# Antibody Fv variants against a RelE/StbE family toxin

The target is a bacterial addiction module toxin of the RelE/StbE family.

Target sequence: MLKIKYHNLFKKDFKKLVKNGFDDSLLSEVITTLRKQEPLEPKYKDHSLKGKWKPHRECHIKPDVLLVYLIKDDTLILSRLCSHSDL

Starting Fv, with VH and VL each numbered sequentially: VH: QVQLVQSGAEVKKPGSSVKVSCKASGYTSTSLSTSWVRQAPGQGLEYLGIIYYLISYTNYNEKFKGRVTITADKSTSTAYMELSSLRSEDTAVYYCARTFYYPRNYSYYLDVWGQGTMVTVSS VL: DVVMTQSPLSLPVTLGQPASISCRSSQSLVLYDGEEMLYWFQQRPGQSPRRLIYKASNRDSGVPDRFSGSGSGTDFTLKISRVEAEDVGVYYCMQAVQGPRTFGQGTKLEIK

The predicted pose of the binder on its target:
Amino acid sequence: MLKIKYHNLFKKDFKKLVKNGFDDSLLSEVITTLRKQEPLEPKYKDHSLKGKWKPHRECHIKPDVLLVYLIKDDTLILSRLCSHSDL
Amino acid sequence: QVQLVQSGAEVKKPGSSVKVSCKASGYTSTSLSTSWVRQAPGQGLEYLGIIYYLISYTNYNEKFKGRVTITADKSTSTAYMELSSLRSEDTAVYYCARTFYYPRNYSYYLDVWGQGTMVTVSS
Amino acid sequence: DVVMTQSPLSLPVTLGQPASISCRSSQSLVLYDGEEMLYWFQQRPGQSPRRLIYKASNRDSGVPDRFSGSGSGTDFTLKISRVEAEDVGVYYCMQAVQGPRTFGQGTKLEIK
């Protein structure tokens, strides 16, 4: 399984979300799948990002909650957990 | 089968501290959080706080924030709750509850409760 | 804090008859995506609490199908279609929409 690292902004995003009722179980399912380097189910709409976020990827934990991540050197880096307007 | 085993009953004097442990057996991966809840004799349930394991983030009930500390040791699958400056009204059964992700069954989440730990505060 | 109010607080029921427990919150428990962050627990005499229902209407594994949850917004209901002797205990609702999580006062179910 990939090693995992959390960007400080991801940690801030996570704390904000769980304080407001976000169910972290959805995120844990996705993280486990990504750490195994297995494909995400289609409902998560996993895809590459362009521009300043290249070569990051994003997937939809919920329609309004995006996980922005990067896989580099056997490490899964979690960068953001936010809406599109926050990117 | 997952079980949560809590440390044994404690009798404490006012002003002291108590630390209750909660150990998971049988399943240790993908644990999401541990909550702590107490129940005074003949009373309802009262939430103390939660630790989210992903980033070791703790969130406390403001009523207890200055006196409660929740920690976890991932290597032993054990969560802890410490309550300081004990008073007689802290006499209660203290429960841990943990959420587990079951990888084999995708999207299945279990909520499991410990057996409870009686803490009696008396002079 | 979100205040959770249960009614009735005491519920004597004839064996085999239905039971209904109401839970009302001081604010909406519905997230903007439609999820209801409302949970139901059962505590049998001398036992630890056990979760019955998560997110308003979903039964936990091993919970009999005579238990069902419904409701939305601020009003939620736990129903038992036919009460059995093993259903004796105290039932609690809990919200998880806003910290700290809070419980209702409990409803004691007894067989008449």

All structures and binding effects described here are computed predictions rather than measurements.

## CDR-H2 and the VL loops

In round 1, VH I55Y is predicted to be very harmful to binding. In the starting design, which serves as the first template, this CDR-H2 isoleucine rests against target Y6, K11, F14 and K15. Tyrosine keeps the two aromatic partners but loses both lysines, suggesting that its long, flat ring fits this helical surface less well than a branched side chain. A close approach between the like charges of VL D33 and target D64 also disappears, without rescuing the variant. The template is unchanged.

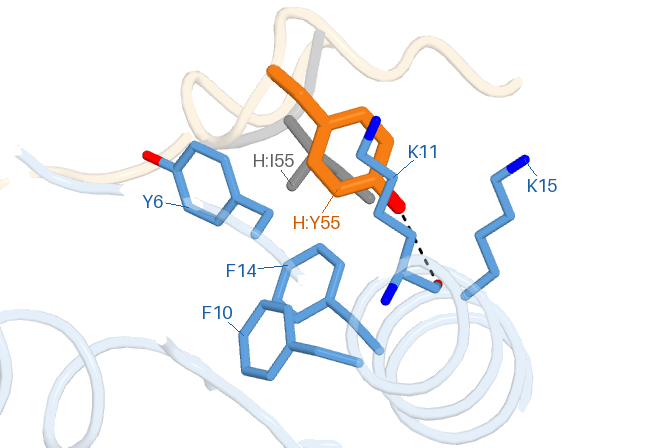
VH I55Y beside target Y6, F10, K11, F14 and K15, with the old side chain in gray, the new one in orange and target residues in blue. Each close-up shows one of several predicted models, with close polar atoms joined by dashes; the discussion ignores those that don't recur across predictions.

For the VL K55N variant of round 2, the predicted affinity improves. The CDR-L2 lysine forms a salt bridge with target D23, whereas asparagine makes no lasting contact, so the local change does not explain the gain. Elsewhere, VH S33 gains a hydrogen bond to target D24, VH L32 trades target S25 for L27, and VH T99 meets target S25, while VH Y101 and Y109 leave target E29 and S25, respectively. The shorter side chain may let the VH loops settle more favorably. This variant becomes the template.

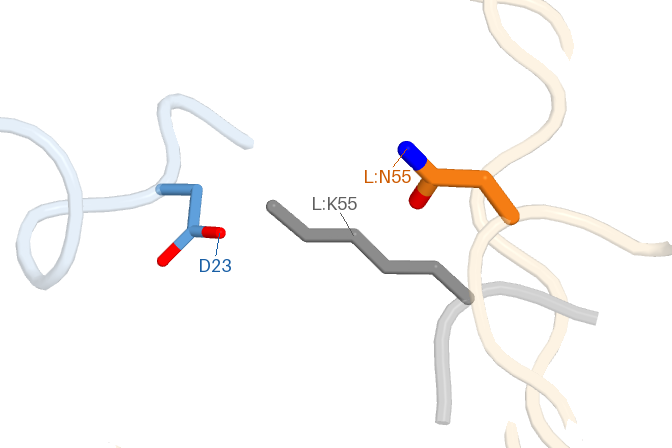
VL K55N shown with target D23.

Round 3 tries VH I55Q/VL Y32N; binding to the target drops sharply, per the model. In the template, VH I55 touches target Y6, F10, K11, F14 and K15, and VL Y32 lies against target D64 and hydrogen-bonds to it. The variant has no reliably predicted placement on the target. Both edits remove nonpolar surface, a plausible cause, but their effects cannot be separated here. Neither is kept.

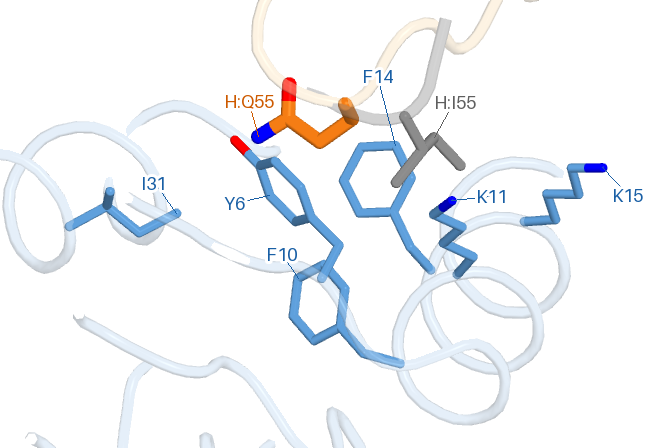
VH I55Q among target Y6, F10, K11, F14, K15 and I31.

In round 4, VH I55D alone is computed to be strongly detrimental to binding, and it is discarded. Again, no dependable complex emerges. Although target K11 and K15 might seem to invite an acid, the isoleucine also covers three aromatic residues, and burying a carboxylate among them probably costs more than the lysines can repay.

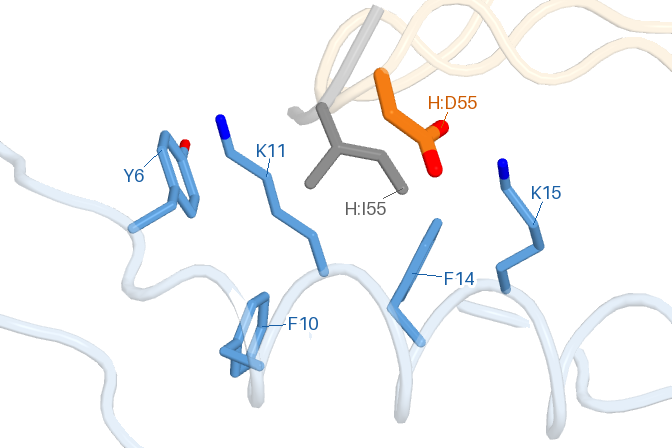
VH I55D with target Y6, F10, K11, F14 and K15.

## CDR-H3, CDR-H1 and CDR-L1

When VH Y101V/P103R is introduced in round 5, the modelled complex is much weaker. In the template's CDR-H3, Y101 contacts target S25 and L26 and hydrogen-bonds to target K43, while P103 sits against target E29 and Y44. Valine retains only S25, and arginine finds no stable partner. The bond from VH S33 to target D24 is also lost. Either the missing reach of tyrosine or the missing rigidity of proline could be responsible. The template stands.

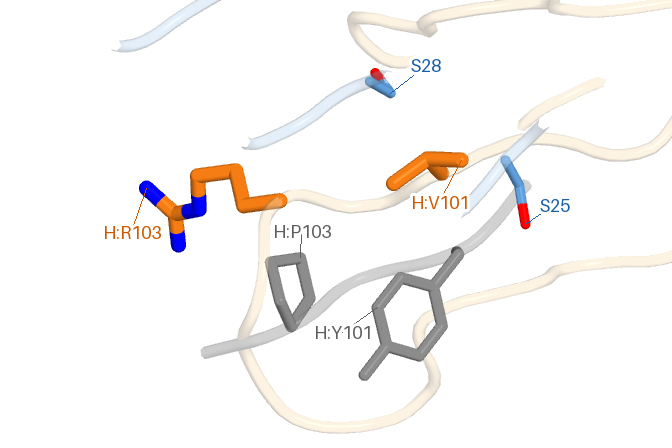
VH Y101V/P103R near target S25 and S28, with the old binder laid onto the new pose.

Per the model, binding after VH S33K/VL M37T in round 6 moves downward relative to the template. The lysine replaces the serine's hydrogen bond to target D24 with a salt bridge, while VL position 37 only grazes target G21 with either side chain. The binder shifts, gaining some contacts but losing those of VH L32, Y57 and T99 with target L27, K19 and S25, respectively. Making room for lysine may outweigh the new charge pair, although the VL edit could also contribute. Both are dropped.

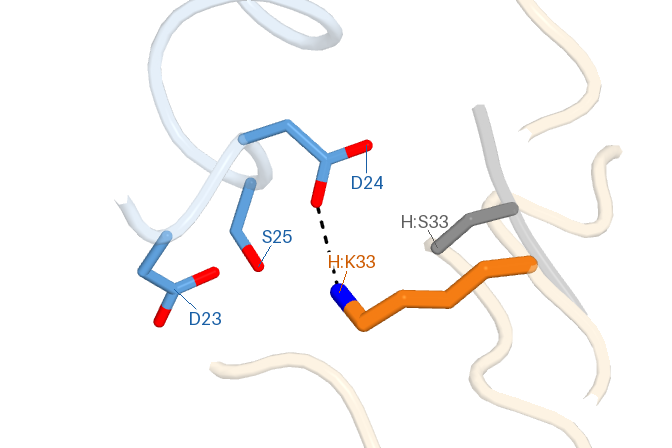
VH S33K beside target D23, D24 and S25.

In round 7, VL Y32E is expected to harm binding severely, and it is not kept. Tyrosine both packs against target D64 and hydrogen-bonds to it; glutamate holds no steady contact. VH R104 also loses its contact with target E41. Removing the ring and placing a negative charge near an aspartate are both likely penalties.

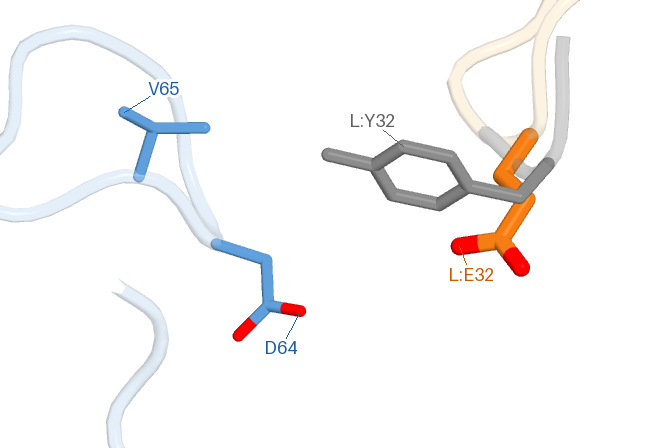
VL Y32E with target D64 and V65.

## CDR-H2 and the target helix around F14

For the VH Y57E variant of round 8, the computed affinity declines steeply. Tyrosine spans target K15, V18 and K19, whereas glutamate reaches only K15, with which it forms a salt bridge. The binder repositions, picking up contacts through VH Y27, T30 and L32 but detaching VH Y101 from target S25, L26 and K43. A charge pair appears to be a poor substitute for broad coverage of this helix, and the template keeps its tyrosine.

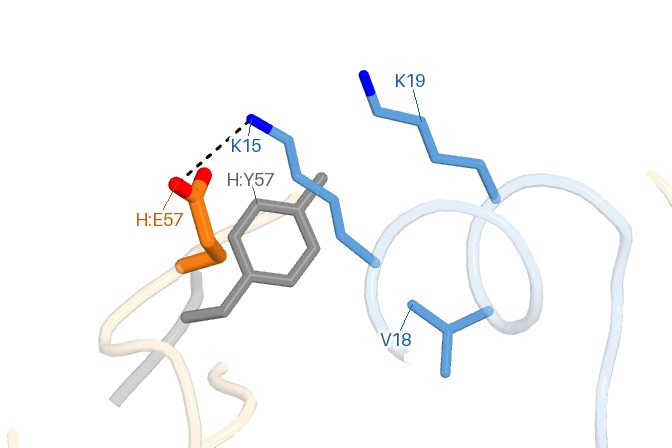
VH Y57E alongside target K15, V18 and K19.

Round 9 tries VH Y52R; modelled binding falls far below that of the template, which is retained. The tyrosine lies against target F14, V18 and D24, and the arginine variant cannot be placed with confidence. Arginine could in principle pair with target D24, but its charge probably suits the two hydrophobic neighbors poorly.

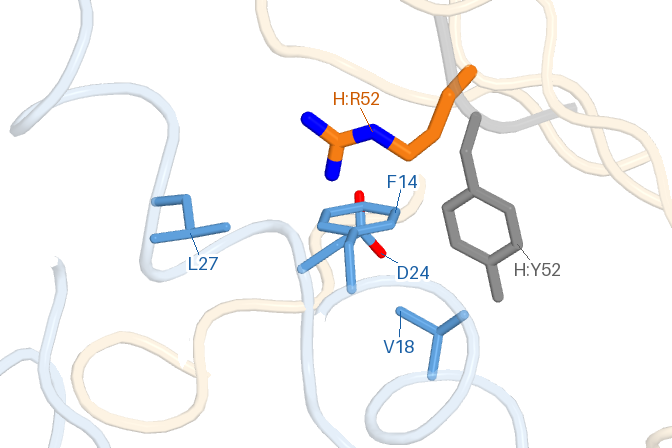
VH Y52R, laid onto the earlier design's pose, with target F14, V18, D24 and L27.

In round 10, VH I55D/P103R is predicted to be highly detrimental to binding and is set aside. The edits replace the isoleucine on the target's aromatic patch and the proline against target E29 and Y44, and the resulting complex is too uncertain to assign contacts. VH I55D alone has a similar effect in round 4, so this result says little about VH P103R.

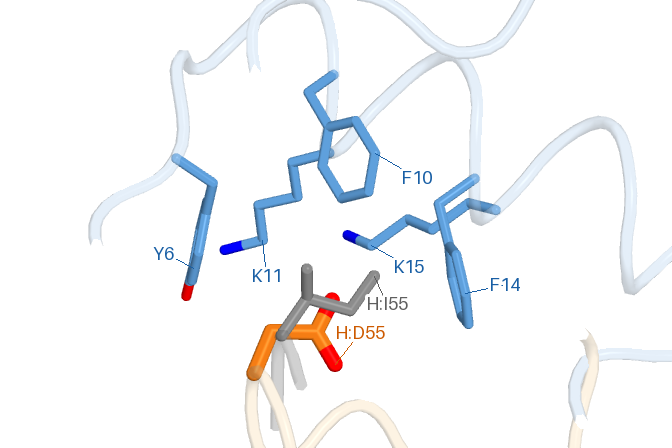
VH I55D, laid onto the earlier design's pose, with target Y6, F10, K11, F14 and K15.

When VH I55Y is introduced in round 11, now alongside the template's VL K55N, the predicted complex is much weaker. The isoleucine's contacts around target F14 give way to an unresolved binding mode, and the edit is rejected. Together with round 1, this suggests that the site selects for shape as well as nonpolar character.

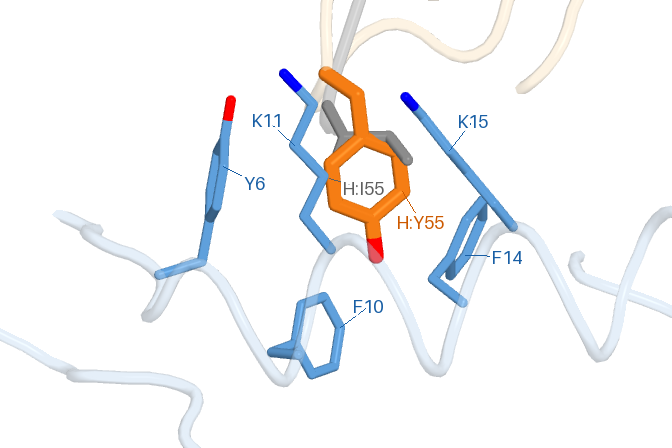
VH I55Y, superimposed on the earlier design's pose, with target Y6, F10, K11, F14 and K15.

## CDR-L3 and the other contact loops

Per the model, binding after VL G99L in round 12 moves upward relative to the template. The CDR-L3 glycine only brushes target K19, whereas leucine packs against it and forms a backbone-to-backbone hydrogen bond with it. VL V97 also regains the backbone bond to target G21 seen in the starting design, although VH Y57 and T99 lose target K19 and S25, respectively. Leucine is less flexible than glycine and may steady the loop against the end of the helix. The edit joins the template.

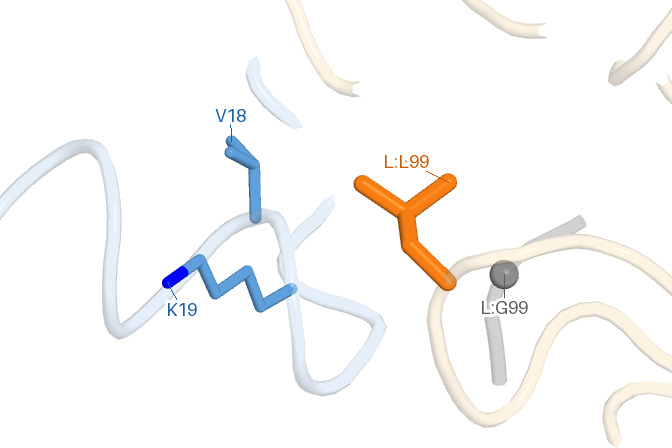
VL G99L next to target V18 and K19.

In round 13, VH L32F/Y109F is computed to be harmful to binding. VH position 32 exchanges target D24 and S25 for S28. VH position 109, stripped of its hydroxyl, loses a hydrogen bond to the backbone of target G21 and rests on target D23 instead. Packing of VH L54 on target Y6 and of VH Y101 on target S25 also disappears. The added bulk, the missing bond or both may be at fault, and neither edit is carried forward.

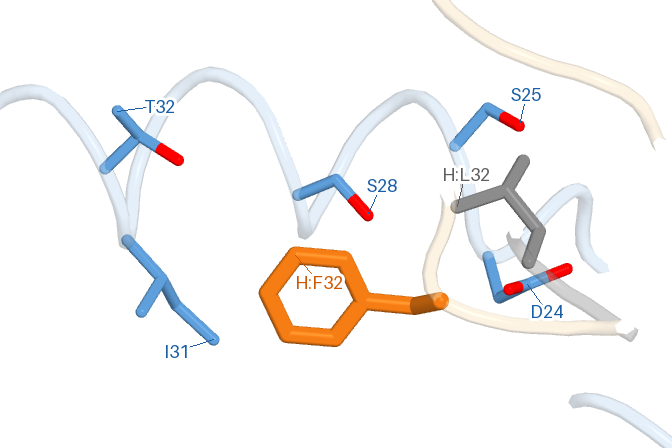
VH L32F with target D24, S25, S28, I31 and T32.

For the VH N105F/VL D33E variant of round 14, the predicted affinity improves. VH position 105 has no persistent target contact before or after. VL position 33 gives up a salt bridge with target K62 and lies against target P63, while its neighbor VL Y32 gains packing on target F22 and K62. VH Y101 loses target S25. Better seating of CDR-L1 is a possible explanation, but an indirect effect of VH N105F cannot be excluded. Both edits enter the template.

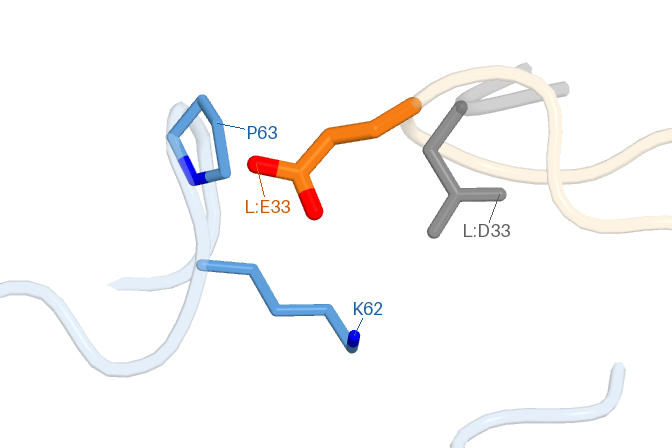
VL D33E beside target K62 and P63.

Round 15 tries VH L54W; binding drops markedly, per the model. Leucine contacts target Y6, F10, F14 and I31 and makes a backbone hydrogen bond to that tyrosine. Tryptophan additionally reaches target L27 and L78 but loses both interactions with target Y6. Next door, VH I55 gains packing on target F10 and a backbone bond to target K11, but leaves target K15. The large ring probably displaces CDR-H2 in a way the new contacts cannot offset. The edit is not adopted.

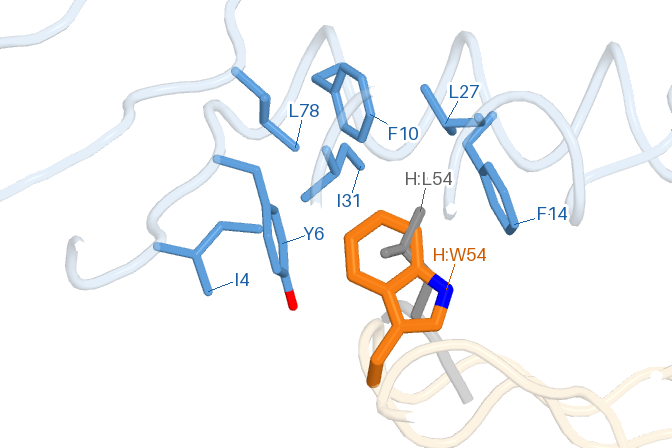
VH L54W among target I4, Y6, F10, F14, L27, I31 and L78.

## The interface as a whole

The best design is the round 14 template, which carries VH N105F and VL D33E/K55N/G99L and is predicted to bind far better than the starting Fv.

Final Fv: VH: QVQLVQSGAEVKKPGSSVKVSCKASGYTSTSLSTSWVRQAPGQGLEYLGIIYYLISYTNYNEKFKGRVTITADKSTSTAYMELSSLRSEDTAVYYCARTFYYPRFYSYYLDVWGQGTMVTVSS VL: DVVMTQSPLSLPVTLGQPASISCRSSQSLVLYEGEEMLYWFQQRPGQSPRRLIYNASNRDSGVPDRFSGSGSGTDFTLKISRVEAEDVGVYYCMQAVQLPRTFGQGTKLEIK

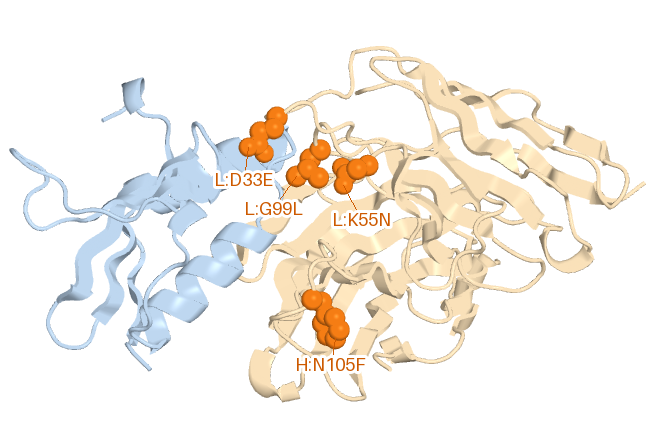
The whole final complex, with the target in pale blue, the binder in pale orange and side chains that differ from the start as orange spheres.

The predictions favor a closely fitted, largely hydrophobic CDR-H2. Medium-sized aliphatic side chains at VH L54 and I55 cover the target patch around Y6, F10 and F14, and the rings of VH Y52 and Y57 extend that coverage past target V18. Every replacement tried at these four positions lowers predicted binding.

In VL, the predictions favor tyrosine at position 32, against target F22 and K62, and leucine at 99, where CDR-L3 makes backbone bonds to target K19 and G21. They also prefer asparagine to lysine at VL 55. Support for VL E33 and VH F105, and for retaining VH L32, S33, Y101, P103 and Y109, comes only from paired edits.

The changes to avoid are charge or extra bulk at the CDR-H2 contact positions and an acid at VL 32. Salt bridges alone are a poor guide: VL E35 keeps one with target K62, but both variants that add one at an edited position are predicted to bind worse, and both that give one up there are predicted to bind better. On this target, the predictions favor well-matched packing and backbone hydrogen bonds over additional charge pairs.